The target is a NifB/NifX family molybdenum-iron cluster-binding protein from Eubacteriales.

Target sequence: MKICISSTMDKEGAIADKRFGRCPYYAIYDQATKDYHFIENEGLAEAHGAGLKAAQTMVDQGVQVVITGNVGPNALRVLDAGHIKTFAMKGNKVEDQIKYYQAGELKEITTPGAPHGGKGRNGFGHQR

Starting binder sequence: DEELIEMIYRMIEFGAKKLNKAKTEEEKKFYRAAIRFIIRFLMDVEEAIAEKDEEKIKRAIIKFKKVSKRELKKVSKKLYEEYEKELKEYLSQ

Predicted complex (target, then binder):
Amino acid sequence: MKICISSTMDKEGAIADKRFGRCPYYAIYDQATKDYHFIENEGLAEAHGAGLKAAQTMVDQGVQVVITGNVGPNALRVLDAGHIKTFAMKGNKVEDQIKYYQAGELKEITTPGAPHGGKGRNGFGHQR
Amino acid sequence: DEELIEMIYRMIEFGAKKLNKAKTEEEKKFYRAAIRFIIRFLMDVEEAIAEKDEEKIKRAIIKFKKVSKRELKKVSKKLYEEYEKELKEYLSQ
């Protein structure tokens, strides 16, 4: 099983990046070999659809689990359709995410970011 | 164009179901490539919709059909023929 962690750097001591679609690197951990392999996020060159490009990369890499902080709605929908489970990172180090995942300590991301407090029917408010 | 987007997501679901049931490395390689082309198609359509460019949507459909047919046949002509038939049946439900 291969696990992806969104990363700020291309080495194991890296700080994890919360951004699935906009992180500079992906750390691909192979549970069978216990090795990391790092790839650049080619989606950073995309003016639009960086998250979708990131999701495409996960399918191409044979990734089954993604550990990250923020996932856009379109990217999450593609990951779900592709049977790729997504988990919220804990703490800030790439190498710690595997330990947390194996211990069952990470929460699954099943919906894109929580709706902002809305007026009436839970519409998205301006908060950025 | 929301019907097109929903159809593309169903195509991804189909590809993922086939990949999950794949038994050989050839099948896995084939369906990973199939899903890759479908996601590129989704990206191209989303961009065209954002630009409100109907002709760009048409070009994305033509590109997808042409490129996916060519490249998937390179992986396996047999699997491509099965894929095309089964996907068409899946989308008709």
């Amino acid at each position: 099983m291969k696990i992806c962690i969104s990363s700020t750097m291309d080495k194991e001591g890296a700080i994890a990046d919360k951004r699935f679609g906009r992180c500079p690197y992906y750390a691909i951990y192979d549970q069978a070999t216990k090795d990391y392999h790092f790839i650049e996020n080619e989606g950073l060159a995309e003016a639009h659809g960086a998250g979708l490009k990131a999701a495409q990369t996960m399918v191409d890499q044979g990734v089954q689990v993604v550990i990250t902080g923020n996932v856009g709605p379109n990217a999450l929908r593609v990951l779900d359709a592709g049977h790729i489970k997504t988990f919220a990172m804990k703490g800030n180090k790439v190498e710690d995410q595997i330990k947390y995942y194996q211990a069952g300590e990470l929460k699954e991301i099943t919906t894109p970011g929580a709706p902002h407090g809305g007026k009436g029917r839970n519409g998205f408010g301006h908060q950025r | 164009d929301e019907e097109l987007i929903e159809m593309i997501y169903r195509m991804i679901e189909f590809g993922a179901k086939k990949l999950n049931k794949a038994k050989t490395e050839e099948e896995k390689k084939f369906y990973r490539a199939a899903i890759r082309f479908i996601i590129r198609f989704l990206m191209d359509v989303e961009e065209a919709i954002a630009e409100k460019d109907e002709e760009k949507i048409k070009r994305a459909i033509i590109k997808f059909k042409k490129v996916s047919k060519r490249e998937l046949k390179k992986v396996s002509k047999k699997l491509y023929e099965e894929y095309e038939k089964e996907l068409k049946e899946y989308l008709s439900q």

All structures and binding effects described here are predicted by computation, not measured at the bench.

When I39D and M43Q are modeled together in the starting binder, the complex is greatly destabilized. Both sit on helix 2, where Ile39 rests against the target's Gln56 and Val78, and Met43 against its Glu46, Leu52 and Lys53. The variant cannot be placed reliably, probably because a charge and an amide are poor substitutes on this partly nonpolar surface. The starting design remains the incumbent.

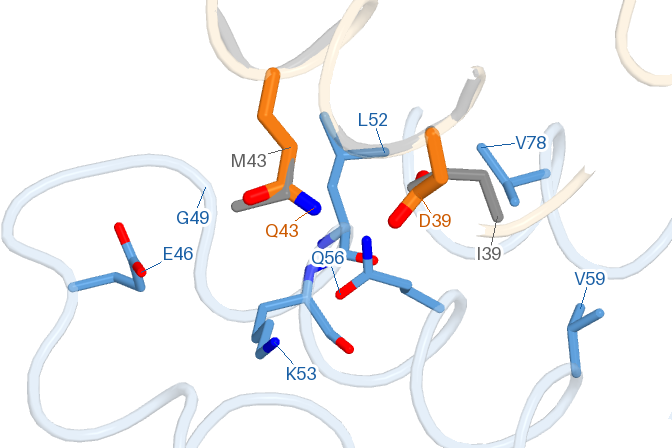
I39D and M43Q near target Leu52, Lys53, Gln56 and Val78, with the variant laid onto the earlier pose, old side chains gray, new ones orange and target residues blue. Here and below, any dashes link polar atoms that lie close in one sampled model; the discussion ignores those that don't recur across predictions.

Taken as a whole, the Y9D and R36F variant is predicted to bind far less tightly than the incumbent. Tyr9 on binder helix 1 lies against the target's Arg77 and Val78, while Arg36 on helix 2 contacts the target's Gln56 and forms a salt bridge with its Asp60. No dependable pose emerges, and losing either the ring at 9 or the polar group at 36 could be responsible.

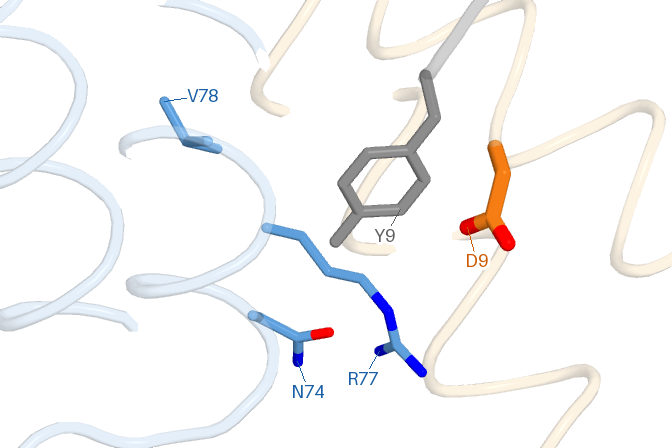
Y9D beside target Asn74, Arg77 and Val78.

After L42P, the predicted affinity is much lower. Binder Leu42 sits against target Leu52, and the proline variant has no convincing binding mode. Proline lacks both leucine's reach and a backbone hydrogen-bond donor, so it may distort helix 2 as well as give up the contact.

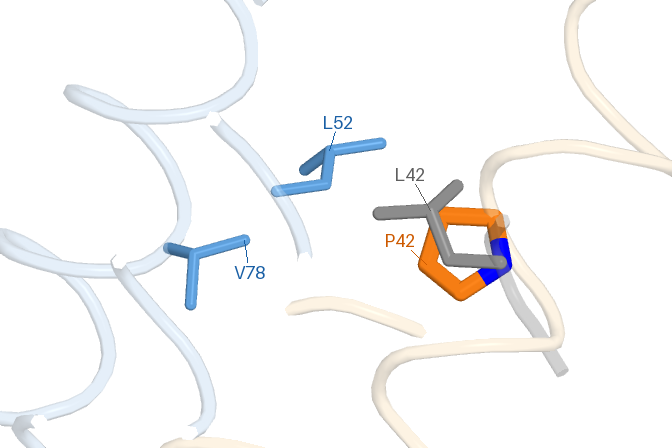
L42P beside target Leu52 and Val78.

When I12S and R32H are introduced into the incumbent, modeled binding declines sharply. On helix 1, Ile12 touches target Ala81, whereas Ser12 meets target Leu52 and hydrogen-bonds to Gln56. On helix 2, Arg32 only grazes the target, whereas His32 hydrogen-bonds to its Asp60. The binder shifts, separating its Ala16 from target Gly82 and its Ile35 from target Val59. The new polar contacts apparently do not repay the disturbed packing.

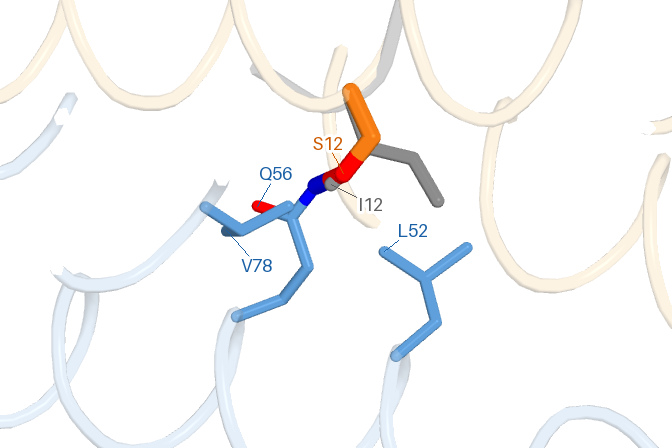
I12S near target Leu52, Gln56 and Val78, with the old binder laid onto the new pose.

The computed affinity of the R32L and I39T variant, set against the incumbent, comes out far behind, with no trustworthy pose to inspect. Threonine offers less nonpolar surface where Ile39 meets target Gln56 and Val78, and leucine removes a positive charge near target Asp60. Either change may contribute.

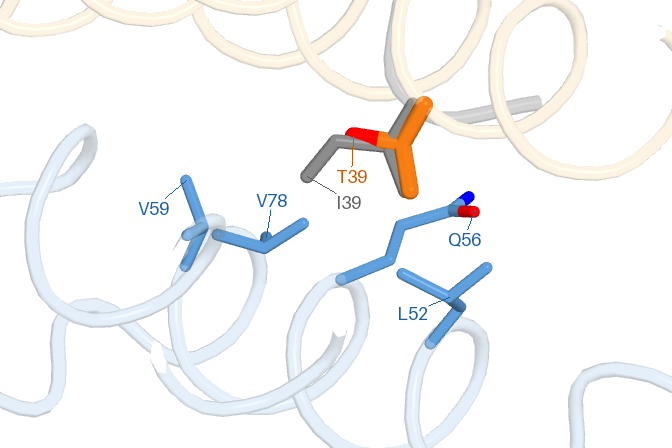
I39T among target Leu52, Gln56, Val59 and Val78.

Think of N20E with R40D as a predicted upgrade to binding. Asn20 on helix 1 has no lasting partner, while Glu20 hydrogen-bonds to His83 in a target loop. Arg40 on helix 2 pairs with target Glu46 but also lies near the positive target Lys53. Asp40 trades that salt bridge for a hydrogen bond to target Gln56. Relief of repulsion and the new bonds are both plausible causes, and both changes carry forward.

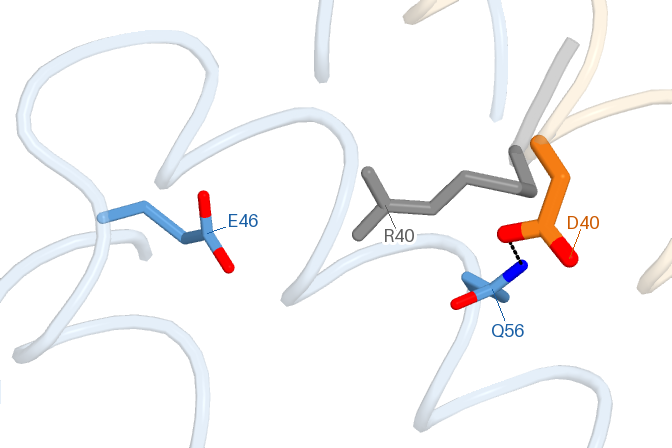
R40D with target Glu46 and Gln56.

When A16F and D40N are modeled, the complex is stabilized, and this variant becomes the incumbent. Ala16 on helix 1 touches target Gly82 and His83, whereas Phe16 spreads over a nonpolar patch of target Val59, Val78, Ala81 and Gly82. Asn40 keeps the bond to target Gln56 without carrying a charge. Binder Tyr9 gains a hydrogen bond to target Asn74, and binder Glu20 loses its bond to His83. The ring looks well suited, but neither change can be credited separately.

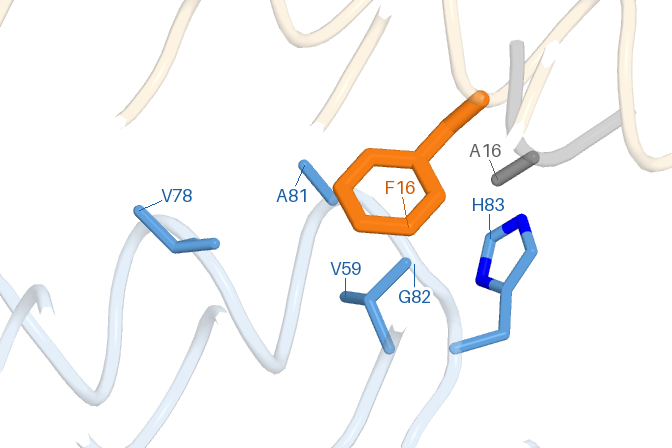
A16F among target Val59, Val78, Ala81, Gly82 and His83.

Taken together, E6Y and E47D give a variant expected to bind less tightly than the incumbent. Glu6 on helix 1 forms a salt bridge with target Arg77, and Tyr6 finds no steady partner. Binder Asp47 hydrogen-bonds to target His48, which Glu47 only brushes, but binder Ala50 loses touch with that histidine. The lost charge pair probably outweighs the new bond.

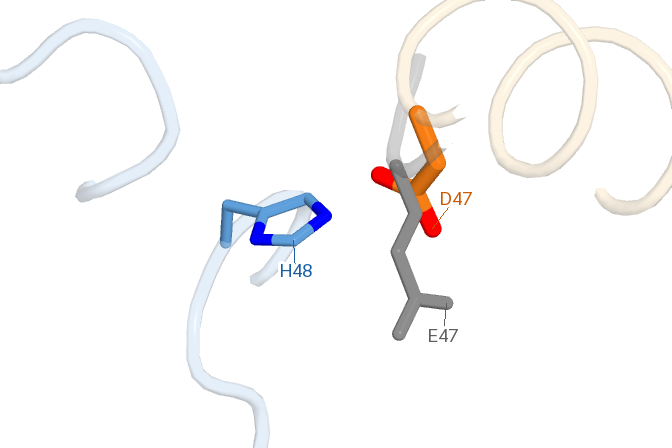
E47D beside target His48.

After F16Y and E46Q, the computed affinity is far lower. Binder Tyr16 retains the phenylalanine's contacts except the one with target Val78, suggesting that the nonpolar patch accommodates a hydroxyl poorly. On binder helix 2, Gln46 turns a marginal contact with target Asn74 into a hydrogen bond, which does not rescue the variant.

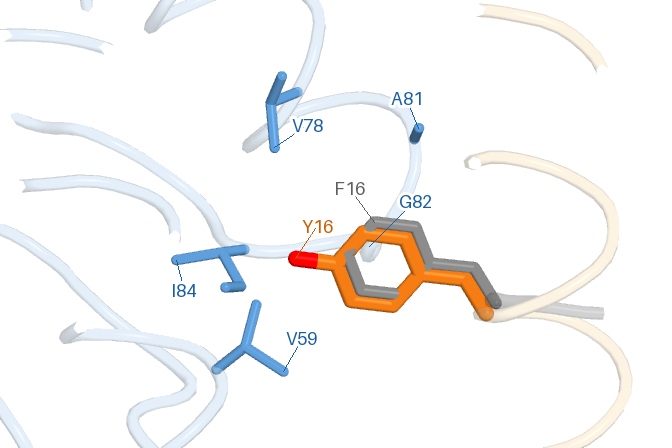
F16Y among target Val59, Val78, Ala81, Gly82 and Ile84.

When R36H is introduced into the incumbent, predicted binding improves. His36 preserves the packing against target Gln56 and Asp60 and the backbone hydrogen bond with Gln56. In place of the salt bridge to Asp60, it hydrogen-bonds to both residues. A compact ring with two nitrogens may suit this pair better than a long, flexible arginine does. The change carries forward.

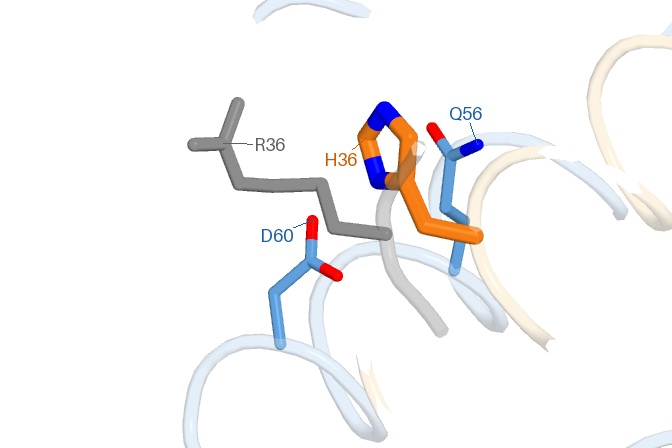
R36H with target Gln56 and Asp60.

The modeled affinity of the I39W variant, set against the new incumbent, comes out behind. Ile39 now lies against target Leu52 and Gln56. Trp39 hydrogen-bonds to the Leu52 backbone and covers target Ala55, Gln56, Val59 and Val78. However, binder Phe16 loses Val78, Ile35 loses Val59, and His36 loses its backbone bond with Gln56. The bulky indole seems to make its contacts at its neighbors' expense.

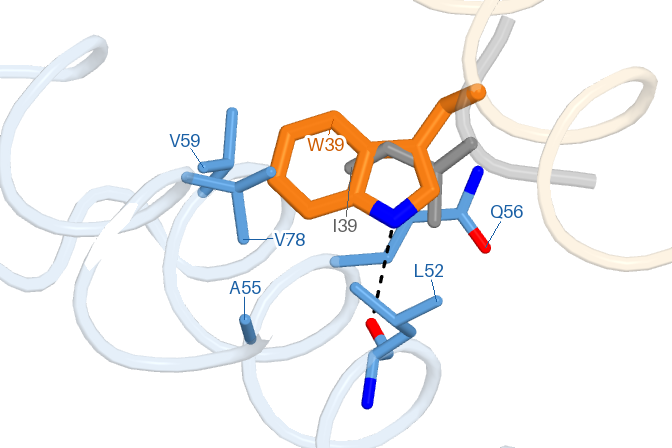
I39W among target Leu52, Ala55, Gln56, Val59 and Val78.

Think of Y9H with E13D, both on helix 1, as a predicted downgrade. His9 still leans on target Arg77 but lacks the tyrosine's hydrogen bond to target Asn74, presumably because it is too short. Binder position 13 hardly reaches target Ala81 with either acid, so position 9 is the likelier cause.

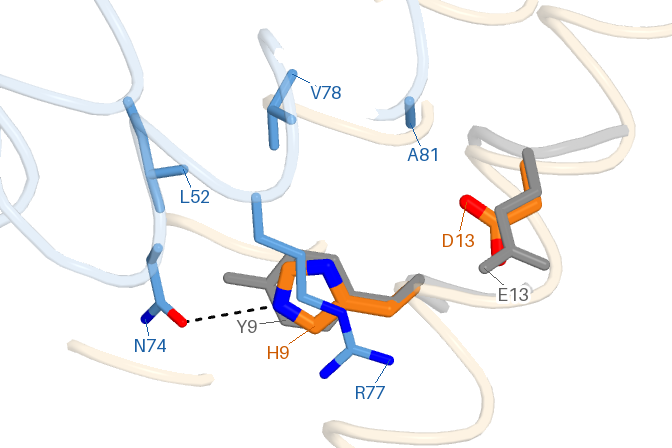
Y9H and E13D near target Asn74, Arg77, Val78 and Ala81.

When R32Y is modeled, the complex is severely destabilized and no reliable pose remains. Binder Arg32 only skims target Val59, Asp60 and Gly62, so its direct contacts do not explain a loss this large. Longer-range attraction to Asp60 is one possibility.

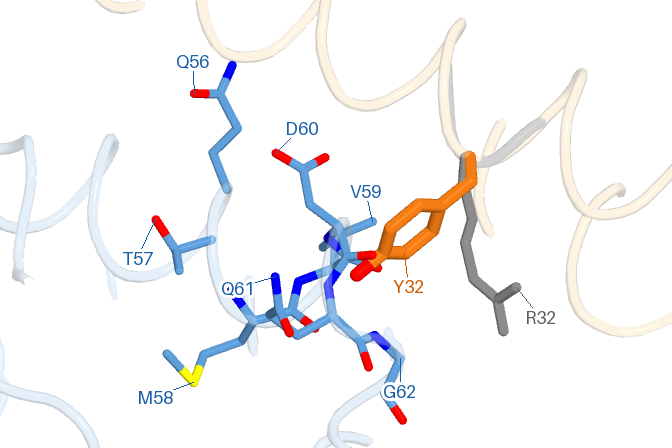
R32Y near target Val59, Asp60 and Gly62, with the variant laid onto the earlier pose.

Taken as a pair, H36K and E46K are predicted to loosen binding relative to the incumbent. Lys36 keeps the packing and backbone bond with target Gln56, but loses histidine's other hydrogen bonds and its contact with target Asp60. Binder Glu46 hydrogen-bonds to target Asn74 in this incumbent, and Lys46 does not. Both losses may matter, and a positive charge at 36 evidently does not guarantee a salt bridge.

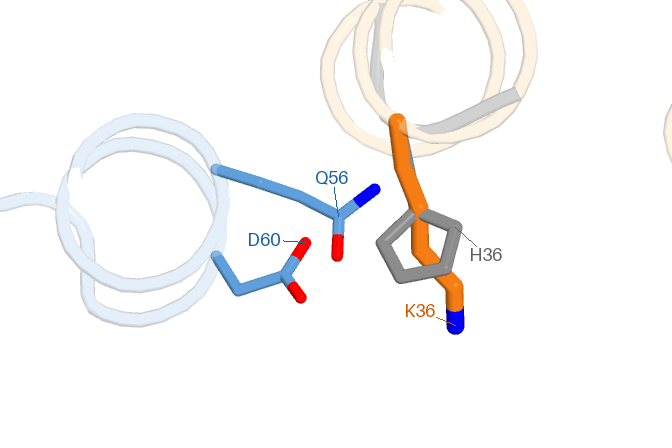
H36K with target Gln56 and Asp60.

After F16Y and H36N, the expected affinity is much lower. Asn36 still hydrogen-bonds to target Asp60 and keeps the backbone bond with Gln56, but lacks histidine's packing on both. Tyr16 again loses target Val78. Two large declines sharing F16Y point toward the hydroxyl, although that change is not tested alone.

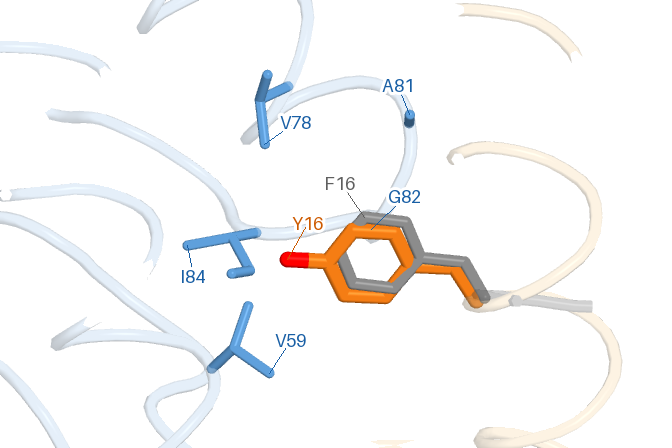
F16Y with target Val59, Val78, Ala81, Gly82 and Ile84.

When R32M is introduced into the incumbent, computed binding declines steeply. Met32 settles against target Asp60, which arginine only grazes, but the binder moves. Its Ile12, Ile35 and His36 lose their packing on target Val78, Val59 and Asp60, respectively. Arginine may help orient the binder, which would fit the poor showing of every variant that replaces it.

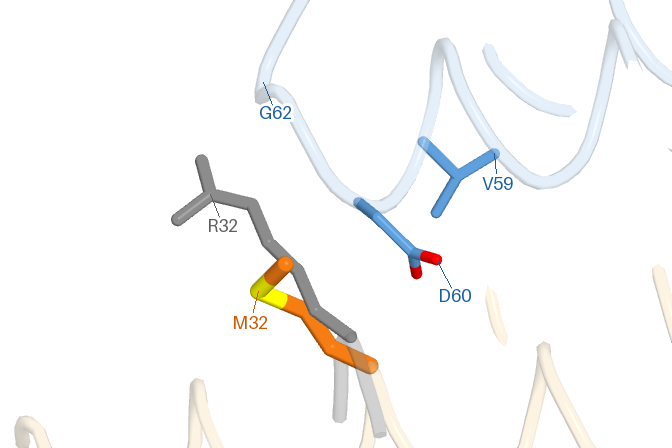
R32M near target Val59, Asp60 and Gly62.

The predicted affinity of the F16A and E84M variant comes out about even with the incumbent, which is retained. Position 84 on binder helix 4 has no lasting target contact with either side chain. Ala16 touches only target Gly82 and His83, but its neighbors readjust: binder Tyr9 exchanges target Asn74 for Val78, Ile12 moves from Val78 to Ala81, and Glu20 rests on His83. These shifts may compensate for the ring, and they caution against crediting Phe16 with the earlier gain.

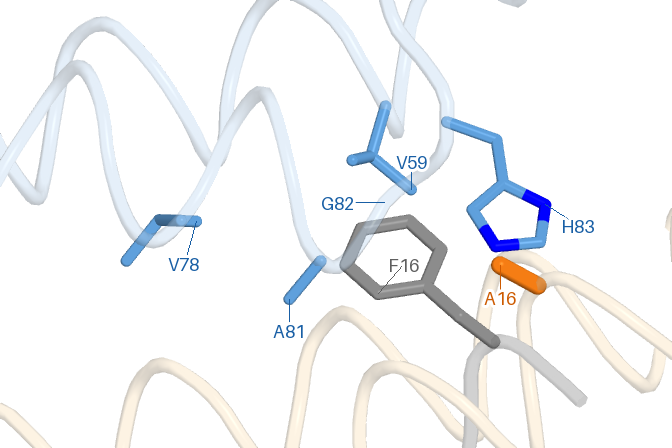
F16A among target Val59, Val78, Ala81, Gly82 and His83.

The best design overall carries A16F, N20E, R36H and R40N relative to the start. It has a confidently modeled interface and is predicted to bind far better than the starting binder.

Final sequence: DEELIEMIYRMIEFGFKKLEKAKTEEEKKFYRAAIHFIINFLMDVEEAIAEKDEEKIKRAIIKFKKVSKRELKKVSKKLYEEYEKELKEYLSQ

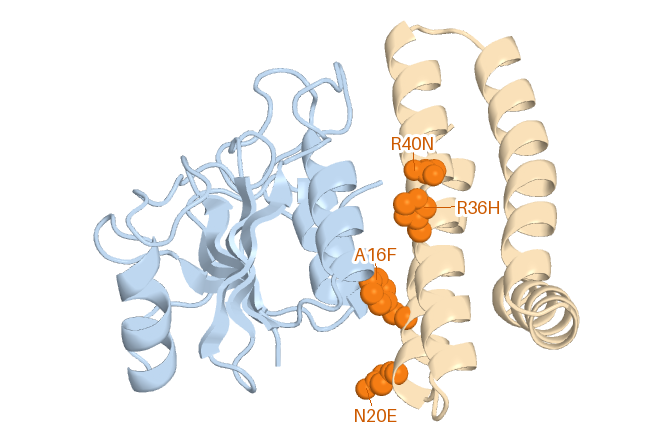
The final complex, with the target pale blue, the binder pale orange and side chains that differ from the start as orange spheres.

The predictions favor a binder whose first two helices cover the target's Leu52, Val59 and Val78 with medium-sized nonpolar side chains: Ile12, Ile35, Ile39, Leu42 and Met43. Phenylalanine fits at binder position 16, though alanine appears workable. Around that center, they favor His36 bridging target Gln56 and Asp60, the only gain traced to a single change, and a short polar residue at 40, such as asparagine, facing Gln56. They also favor keeping Glu6 opposite target Arg77, Tyr9 and binder Glu46 within reach of target Asn74, and Arg32 despite its sparse contacts.

The clearest things to avoid, each predicted to be harmful on its own, are replacing binder Arg32 with tyrosine or methionine, proline at 42 and tryptophan at 39. Paired changes also argue, less directly, against tyrosine at 16, polar residues at 12, 39 and 43, lysine, asparagine or phenylalanine at 36, and giving up Glu6 or Tyr9.